Interviewer: The target is a DUF4241 domain-containing protein from Brachyspira: MDKDFKQQFDKVKHLLVPSFDLDKPFRDKKFNDTELDILDIGEVNLSSGKIIACDPLAYMYDDQVSPFIQTVKPNKYKVSLLIIKDEERISIAKISFSDKEPKRYELAVTGEEDLSEVEEGEFFGYPVDAGMGCFCDYDAAKKYFEYENKLEEESGGDFDNRYDDLFSDLLEDNAKKNPKYQSEYGDWLNWNVPESDSNIVLFTSGYGDGYYPSYFAYDENDNICALYTIFIDLNDEEDEDSDDE

The starting binder is a nanobody: QVQLVESGGGLVQTGDSLRLSCAASGRIPLILSMGWFRQAPGKERELVAAILTYGDETYYADFAKGRFTISRDNAKNMLYLRMSSLKPEDTAVYYCAAGNRSRLITSPDDVKYWGQGTQVTVSS

The two are predicted to dock like this:
């Protein structure tokens, strides 16, 4: 970890906070006029405690991924999705590390961010160019790369891309088994990398392509208790309503 | 680390069109905004056009509006500048630029990564 980056981040991280209490809609299943529901989509095995969040279809490559500098105790942790009921869209994906309530939030960072001249309300995150995000362990990503290389070699040139040749059928099958809040094409998948204890948890990114932040929550004892990736900022609708007055 | 490589410059005549290309490589997720700058001899480097990598926002300098089009191909990690109705005053070295913030580039201070530049010369 770059000590200069951490010093800079500690100075500016108070400017890089979410616009609302991210856990409140999970507790209330409602945010202002928006009705919400929660899907439990299993666990993610964070075997090294180093967390990857990225577009797994467009950007999960060995030379493109970096884990967050924030780490957690290696373990399996519950993943849940916050659904906007009337749109049936995933707004927030969450990893729960404990049952403690969030006291403060901190932007998840890789250490590569340009922290010069940071403005209040600014965020960093990851790009989505194939409509999906994910959570996985750093070591799980490496296991995936080994598996994908094997598929490419065994295909004899028939492997074009990971959506068409791997994940589309898996996503569709999961949508058949778990149809609630999913299109026929599938909106989430908890997938074990074959012949390993590693898994990748994939989910659609709200309205699709974009650039999305993740935030760690800390409890009253300053321990990490959750991680949230925000695909739809529920407070933007509230801010717009406030401006209309 | 990000590398930017421009191509497509050259000598053209007044009224011609030209397309500049910029190939990006390295840590692609760090590229959140891109733009084109130009620098004529004896002048300061000035913004031509800017675009968010992930989003719909673009910006054009007044001299470029209606004549130049900035665009991206995210699948190929390419940035383009299509220049039409070229004038002698468009003669400059054109630089590809990238920023590590999801904000439009407005000045050289917003640029994290620069290309080497490509010469465009517009003759009478």
């Amino acid at each position: 970890m770059d000590k200069d980056f951490k010093q800079q981040f500690d100075k500016v991280k108070h400017l890089l906070v979410p616009s609302f209490d991210l856990d409140k809609p999970f507790r209330d299943k409602k945010f202002n006029d928006t009705e919400l529901d929660i899907l439990d989509i299993g666990e993610v095995n964070l075997s090294s405690g180093k967390i990857i969040a990225c577009d797994p279809l467009a950007y999960m490559y060995d030379d493109q991924v970096s884990p967050f500098i924030q780490t957690v105790k290696p373990n399996k942790y519950k993943v849940s999705l916050l659904i906007i009921k009337d749109e049936e869209r995933i707004s927030i994906a969450k990893i729960s590390f404990s049952d403690k309530e969030p006291k403060r939030y901190e932007l998840a960072v890789t250490g590569e961010e340009d922290l010069s001249e940071v403005e209040e309300g600014e965020f960093f995150g990851y790009p989505v160019d194939a409509g999906m995000g994910c959570f996985c362990d750093y070591d799980a990503a490496k296991k995936y790369f080994e598996y994908e290389n094997k598929l490419e070699e065994e295909s004899g040139g028939d492997f074009d891309n990971r959506y068409d040749d791997l994940f589309s059928d898996l996503l569709e099958d999961n949508a058949k088994k778990n149809p609630k809040y999913q299109s026929e094409y599938g909106d989430w998948l908890n997938w074990n990398v074959p012949e390993s204890d590693s898994n990748i948890v994939l989910f659609t990114s709200g309205y699709g392509d974009g650039y999305y932040p993740s935030y760690f929550a800390y409890d009253e004892n300053d321990n990490i208790c959750a991680l949230y990736t925000i695909f739809i900022d529920l407070n933007d609708e509230e801010d717009e309503d406030s401006d209309d007055e | 680390q990000v590398q930017l490589v421009e191509s497509g410059g050259g000598l053209v005549q007044t009224g011609d069109s030209l397309r500049l290309s910029c190939a990006a490589s390295g840590r692609i997720p760090l590229i959140l905004s891109m733009g084109w700058f130009r620098q004529a001899p004896g002048k300061e480097r000035e913004l031509v056009a800017a675009i968010l990598t992930y989003g719909d926002e673009t910006y054009y300098a007044d001299f470029a509006k209606g004549r130049f089009t900035i665009s991206r191909d995210n699948a190929k990690n390419m940035l383009y500048l299509r220049m039409s109705s070229l004038k002698p005053e468009d003669t400059a070295v054109y630089y590809c630029a990238a920023g590590n913030r999801s904000r439009l580039i407005t000045s050289p201070d917003d640029v994290k990564y620069w290309g080497q530049g490509t010469q465009v010369t517009v003759s009478s």

Where do they meet?

Designer: The target site includes loop residues around Tyr59 and Gln64, an acidic stretch from Glu112 to Glu122, and a patch with Phe124, Pro127, Asp129 and Tyr211. The binder's CDR1 loop lies against Gln64, CDR2 sits near Pro127, and CDR3 faces the acidic stretch. Numbering runs sequentially along each chain, without an antibody scheme. All structures and binding effects here are computed, not measured.

Interviewer: Suppose the binder gets Ile28 to Thr. What happens to binding?

Designer: Predicted binding decreases, so the starting design remains the reference, our best so far. In CDR1, Ile28 rests against target Tyr59 and Gln64, and its backbone hydrogen-bonds to Gln64. Thr still bonds to Gln64 but loses the packing, which suggests that the larger nonpolar side chain is useful.

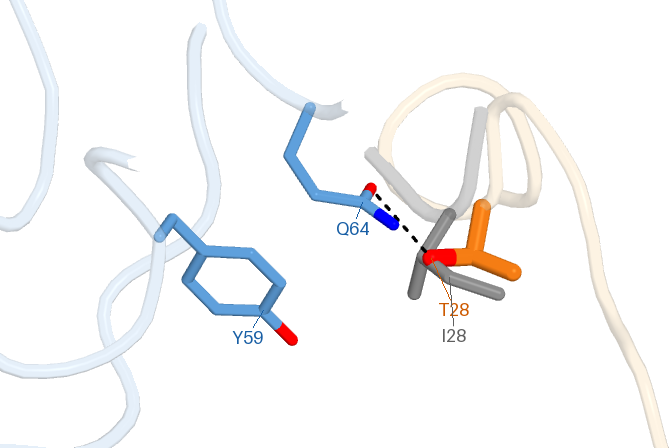
Ile28 to Thr beside target Tyr59 and Gln64, with the old side chain gray, the new one orange and target residues blue. These views use one predicted model apiece and draw its polar contacts as dashes; the text goes by what most predictions agree on, which may be fewer bonds.

Interviewer: Say whether Pro29 to Phe raises binding.

Designer: It doesn't; predicted binding falls sharply. Pro29 in CDR1 nestles among target Tyr59, Gln64 and Pro127. The mutant has no reliable modelled placement on the target, so its contacts can't tell us why.

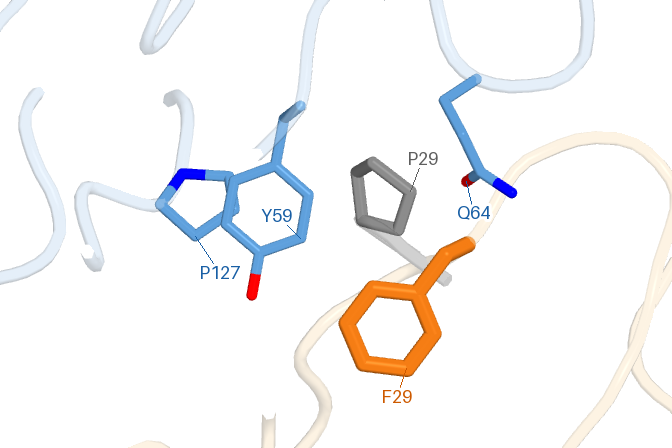
Pro29 to Phe, laid onto the reference's pose, with target Tyr59, Gln64 and Pro127.

Interviewer: What is the expected binding outcome of Ser102 to Pro?

Designer: Probably improved binding, and this mutant becomes the reference. Ser102 in CDR3 touches target Tyr211, while Pro reaches Phe124 as well. Binder Arg101 also gains a salt bridge to target Glu117, although binder Tyr54 and Asn100 lose some contacts. Proline's nonpolar ring plausibly suits the aromatic patch, and it may steady the loop.

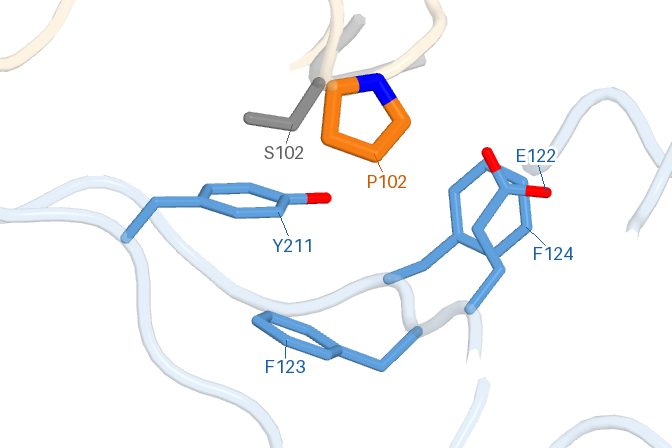
Ser102 to Pro with target Glu122, Phe123, Phe124 and Tyr211.

Interviewer: With Pro102 in place, what happens if I introduce Arg27 to Glu?

Designer: Binding is predicted to decrease. Arg27 in CDR1 hydrogen-bonds to target Ser66 and the backbone of Asp63 and Gln64, and forms a salt bridge with Glu112. Glu gives up all of that and puts a negative charge near Glu112, where repulsion is likely. Binder Gly26 and Ile28 also lose their backbone bonds to target Gln64.

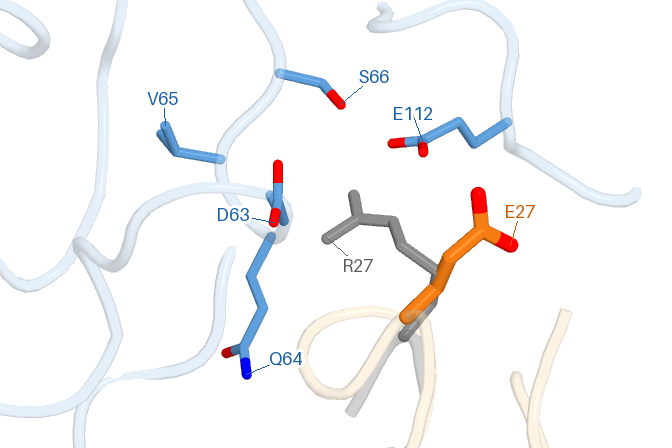
Arg27 to Glu with target Asp63, Gln64, Ser66 and Glu112.

Interviewer: Does Arg27 to Asn, together with Leu30 to Phe, raise binding?

Designer: No, the pair lowers predicted binding. Asn27 only grazes target Glu112. Nearby in CDR1, Phe30 keeps leucine's contact with Glu112 and adds target Glu113. The binder shifts, and the same backbone bonds to Gln64 disappear. Losing arginine's network is a plausible cause, but the two edits can't be separated.

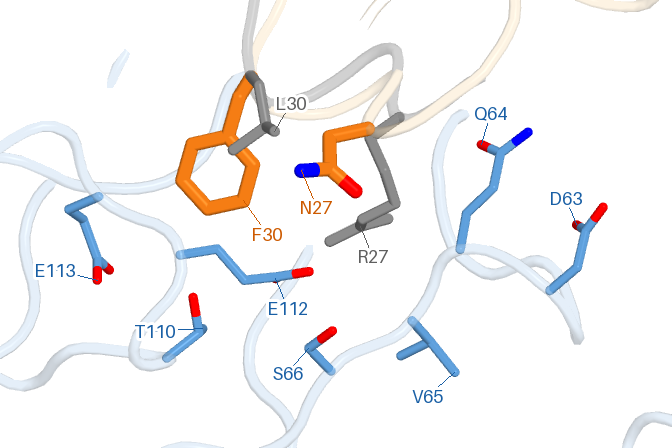
Arg27 to Asn and Leu30 to Phe with target Gln64, Ser66, Glu112 and Glu113.

Interviewer: What should we expect from Gly26 to Ala plus Asn100 to Lys?

Designer: Probably diminished binding. In CDR1, Ala26 lacks glycine's backbone bond to target Gln64, and binder Ile28 loses its own. In CDR3, Lys100 trades asparagine's contact with target Asp114 for a hydrogen bond to the Glu112 backbone. The loosened hold on Gln64 may be responsible, though either edit could contribute.

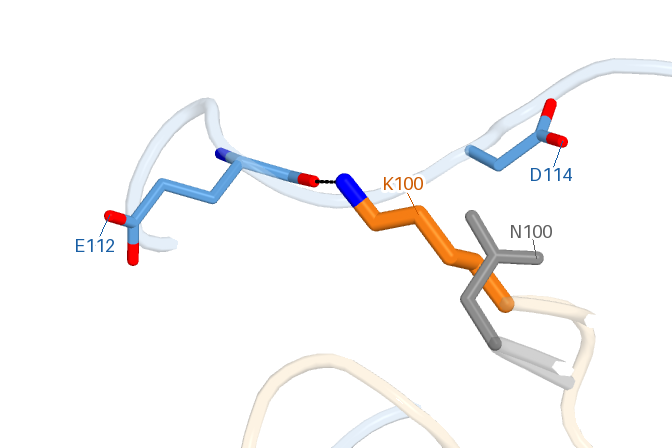
Asn100 to Lys with target Glu112 and Asp114.

Interviewer: Suppose I introduce Pro29 to Phe on the reference that carries Pro102. What happens?

Designer: Modelled binding decreases. This time the mutant has a usable pose, with Phe touching target Tyr59, Gln64 and Pro127 just as Pro does. Those contacts don't explain the drop.

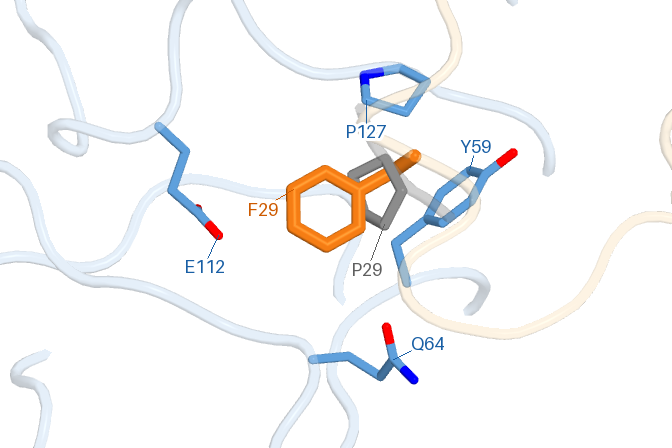
Pro29 to Phe with target Tyr59, Gln64, Glu112 and Pro127.

Interviewer: Say whether Tyr54 to Leu raises binding.

Designer: It doesn't; the prediction is lower. In the reference, Tyr54 of CDR2 lies against target Gly210 and Tyr211. Leu keeps both and adds Pro127, and CDR3 gains hydrogen bonds. However, binder Arg27 loses its bond to target Ser66, and framework residue Asn74 lets go of target Asp129. Those losses may outweigh the gains.

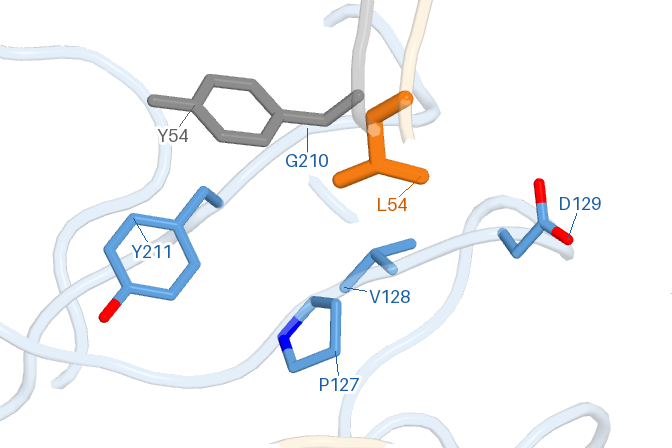
Tyr54 to Leu with target Pro127, Asp129, Gly210 and Tyr211.

Interviewer: And the expected outcome of Tyr54 to Gln?

Designer: Probably about unchanged binding, so the reference keeps Tyr. Gln holds on to target Tyr211 but not Gly210, while binder Arg103 gains contact with target Glu122. An aromatic ring appears dispensable at this position.

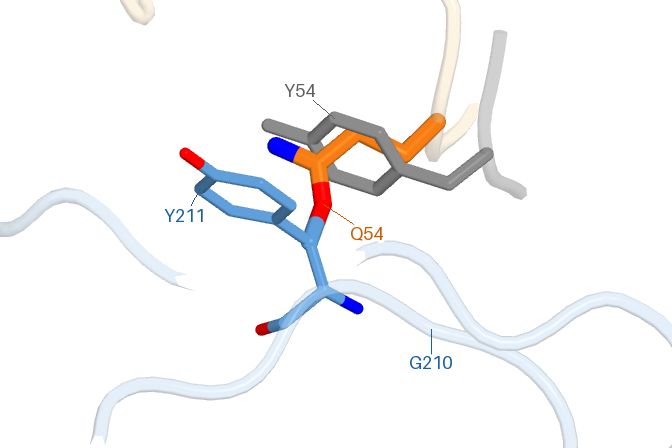
Tyr54 to Gln with target Gly210 and Tyr211.

Interviewer: What happens to binding if I introduce Pro29 to Ile?

Designer: Predicted binding increases, and Ile29 joins Pro102 in the reference. Ile preserves the packing against target Tyr59, Gln64 and Pro127 and adds a backbone hydrogen bond to Gln64, although binder Asn100 eases away from target Asp114. Unlike proline, Ile has a backbone NH to donate. So does Phe, so side-chain shape probably matters too.

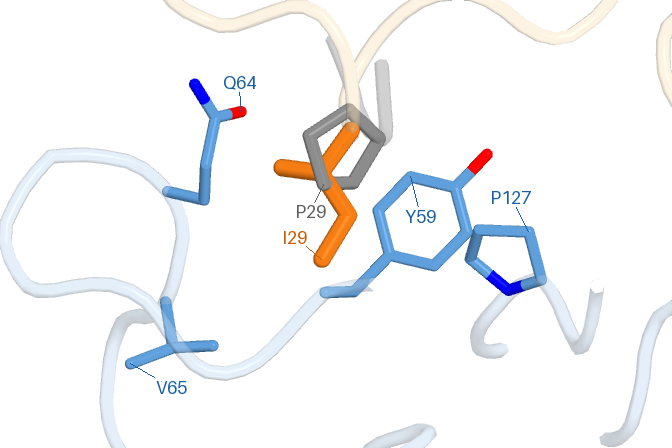
Pro29 to Ile with target Tyr59, Gln64, Val65 and Pro127.

Interviewer: Does combining Gly26 to Ser with Thr53 to Val raise binding?

Designer: No, it greatly lowers computed binding. Gly26 bonds to target Gln64 through its backbone, and Thr53 in CDR2 just brushes target Asp129. Neither replacement keeps a consistent contact, and binder Asn74 loses its packing against Asp129. Both Ala and Ser at 26 lack the Gln64 bond, hinting that glycine's flexibility matters, but neither edit appears alone.

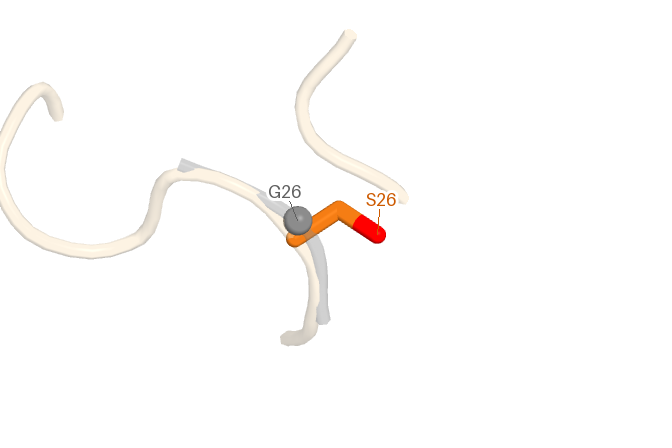
Gly26 to Ser, with no target residue near enough to be drawn.

Interviewer: What is the expected outcome of Pro102 to Trp?

Designer: Probably diminished binding. In the current reference, Pro102 sits against target Glu122 and Phe124, whereas Trp contacts Phe123 and Tyr211. Binder Arg101 gains hydrogen bonds to the target backbone but loses its salt bridge with Glu117. The bulky ring may seat CDR3 less favorably.

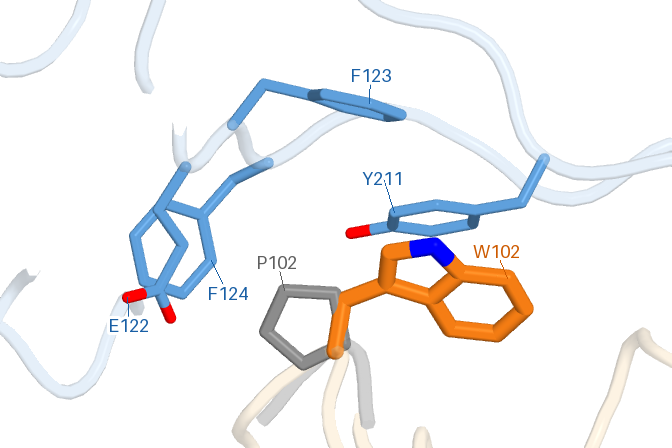
Pro102 to Trp with target Glu122, Phe123, Phe124 and Tyr211.

Interviewer: Suppose I introduce Leu30 to Tyr. What happens?

Designer: Predicted binding decreases steeply. Leu30 leans on target Glu112. Tyr retains that contact, adds target Thr110 and hydrogen-bonds to the Ser66 backbone, while binder Arg27 loses its bond to the backbone of target Asp63. Tyr may disturb arginine's position, but the contacts don't account for so large a drop.

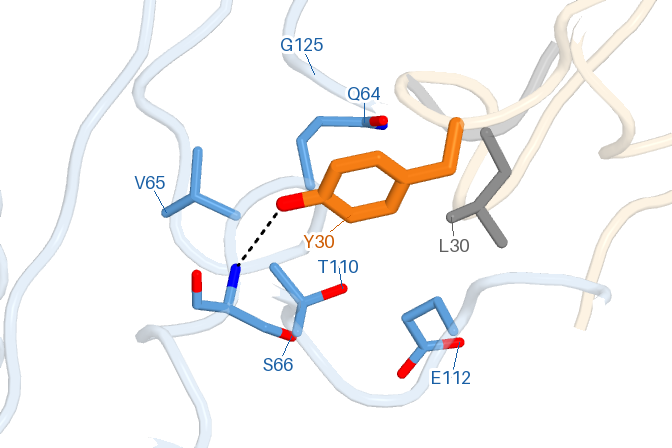
Leu30 to Tyr with target Ser66, Thr110 and Glu112.

Interviewer: Say whether Tyr54 to His with Asn100 to Thr raises binding.

Designer: It does in the prediction, and both edits enter the reference. His54 keeps target Gly210, leaves Tyr211, and settles against Pro127 and Asp129, hydrogen-bonding to the latter. Where Asn100 only skims target Asp114 and Phe124, Thr packs against Asp114 and hydrogen-bonds to it. Binder Arg103 also gains a salt bridge with target Glu119. Each new side chain can donate a hydrogen bond to an aspartate, which may explain the gain, but neither can be credited separately.

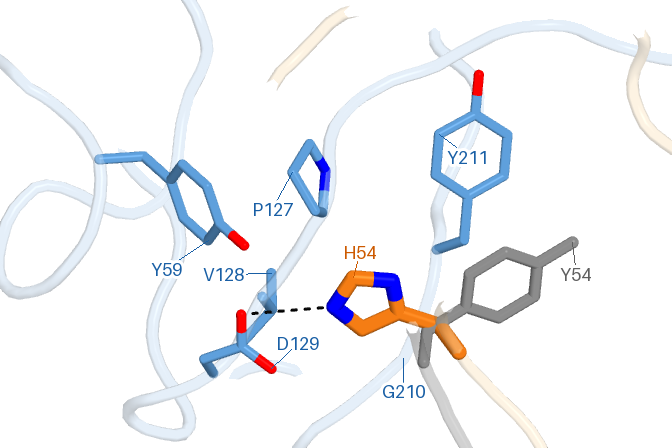
Tyr54 to His with target Pro127, Asp129, Gly210 and Tyr211.

Interviewer: What do you expect from Ile29 to Phe?

Designer: Probably weaker binding. Phe keeps only target Pro127, giving up isoleucine's packing against Tyr59 and Gln64 and its backbone bond to Gln64. Binder Arg27 loses its Gln64 contacts too. Phe fares worse here in every background tried, suggesting that its broad ring fits poorly.

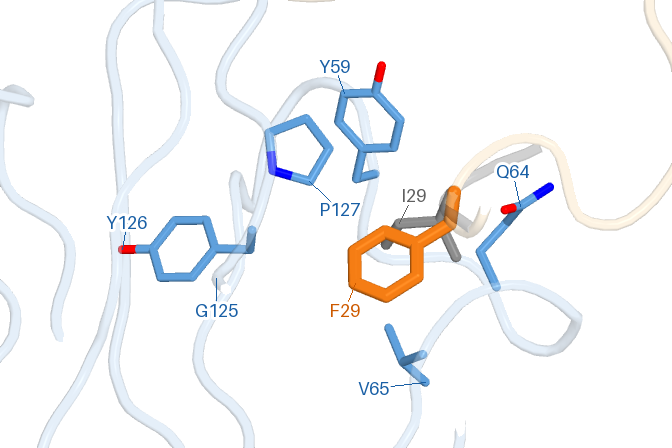
Ile29 to Phe with target Tyr59, Gln64 and Pro127.

Interviewer: What happens if I introduce Leu32 to Ile?

Designer: Predicted binding stays roughly put, and the reference keeps Leu. At this CDR1 position, both side chains rest on target Phe124 and Tyr211, so that surface seems to tolerate either branching pattern.

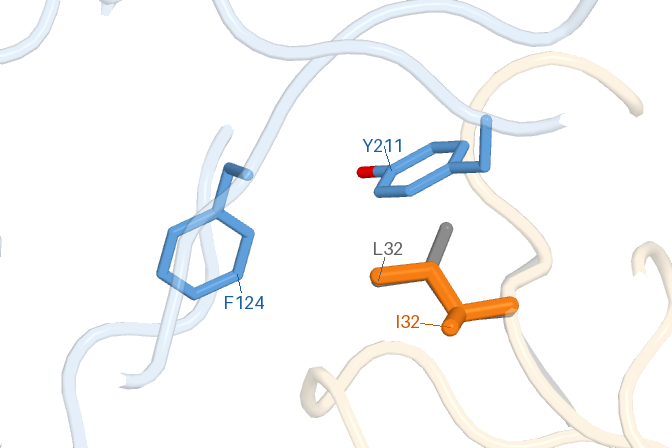
Leu32 to Ile with target Phe124 and Tyr211.

Interviewer: Which design comes out best overall?

Designer: The one carrying Pro29 to Ile, Tyr54 to His, Asn100 to Thr and Ser102 to Pro. It is predicted to bind far better than the start, with a confidently modelled interface.

Its sequence is: QVQLVESGGGLVQTGDSLRLSCAASGRIILILSMGWFRQAPGKERELVAAILTHGDETYYADFAKGRFTISRDNAKNMLYLRMSSLKPEDTAVYYCAAGTRPRLITSPDDVKYWGQGTQVTVSS

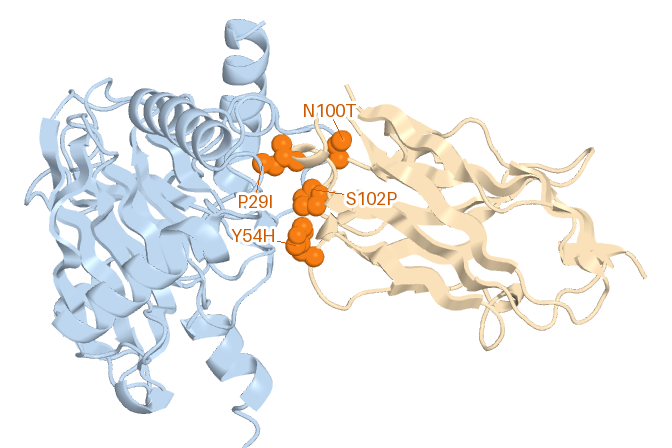
The whole final complex, with the target pale blue, the binder pale orange and side chains that differ from the start as orange spheres.

Interviewer: So what does this target want from a binder?

Designer: The predictions favor a CDR1 whose backbone grips target Gln64 through Gly26, Ile28 and Ile29, with Arg27 linking that target loop to Glu112. They prefer aliphatic side chains nearby: Ile at 28 and 29, Leu at 30, and either at 32.

In CDR3, they favor compact Pro102 against target Phe124. The flanking Arg101 and Arg103 form salt bridges with the acidic stretch, though no mutant tests them. Binder His54 and Thr100 are favored as a pair, offering hydrogen bonds to target Asp129 and Asp114.

The predictions argue against a negative charge at binder position 27, Thr at 28, Leu at 54 and large aromatic rings at 29, 30 or 102, and more tentatively against replacing Gly26. Extra contacts at an edited position can accompany weaker predicted binding, so check what the rest of the interface gives up.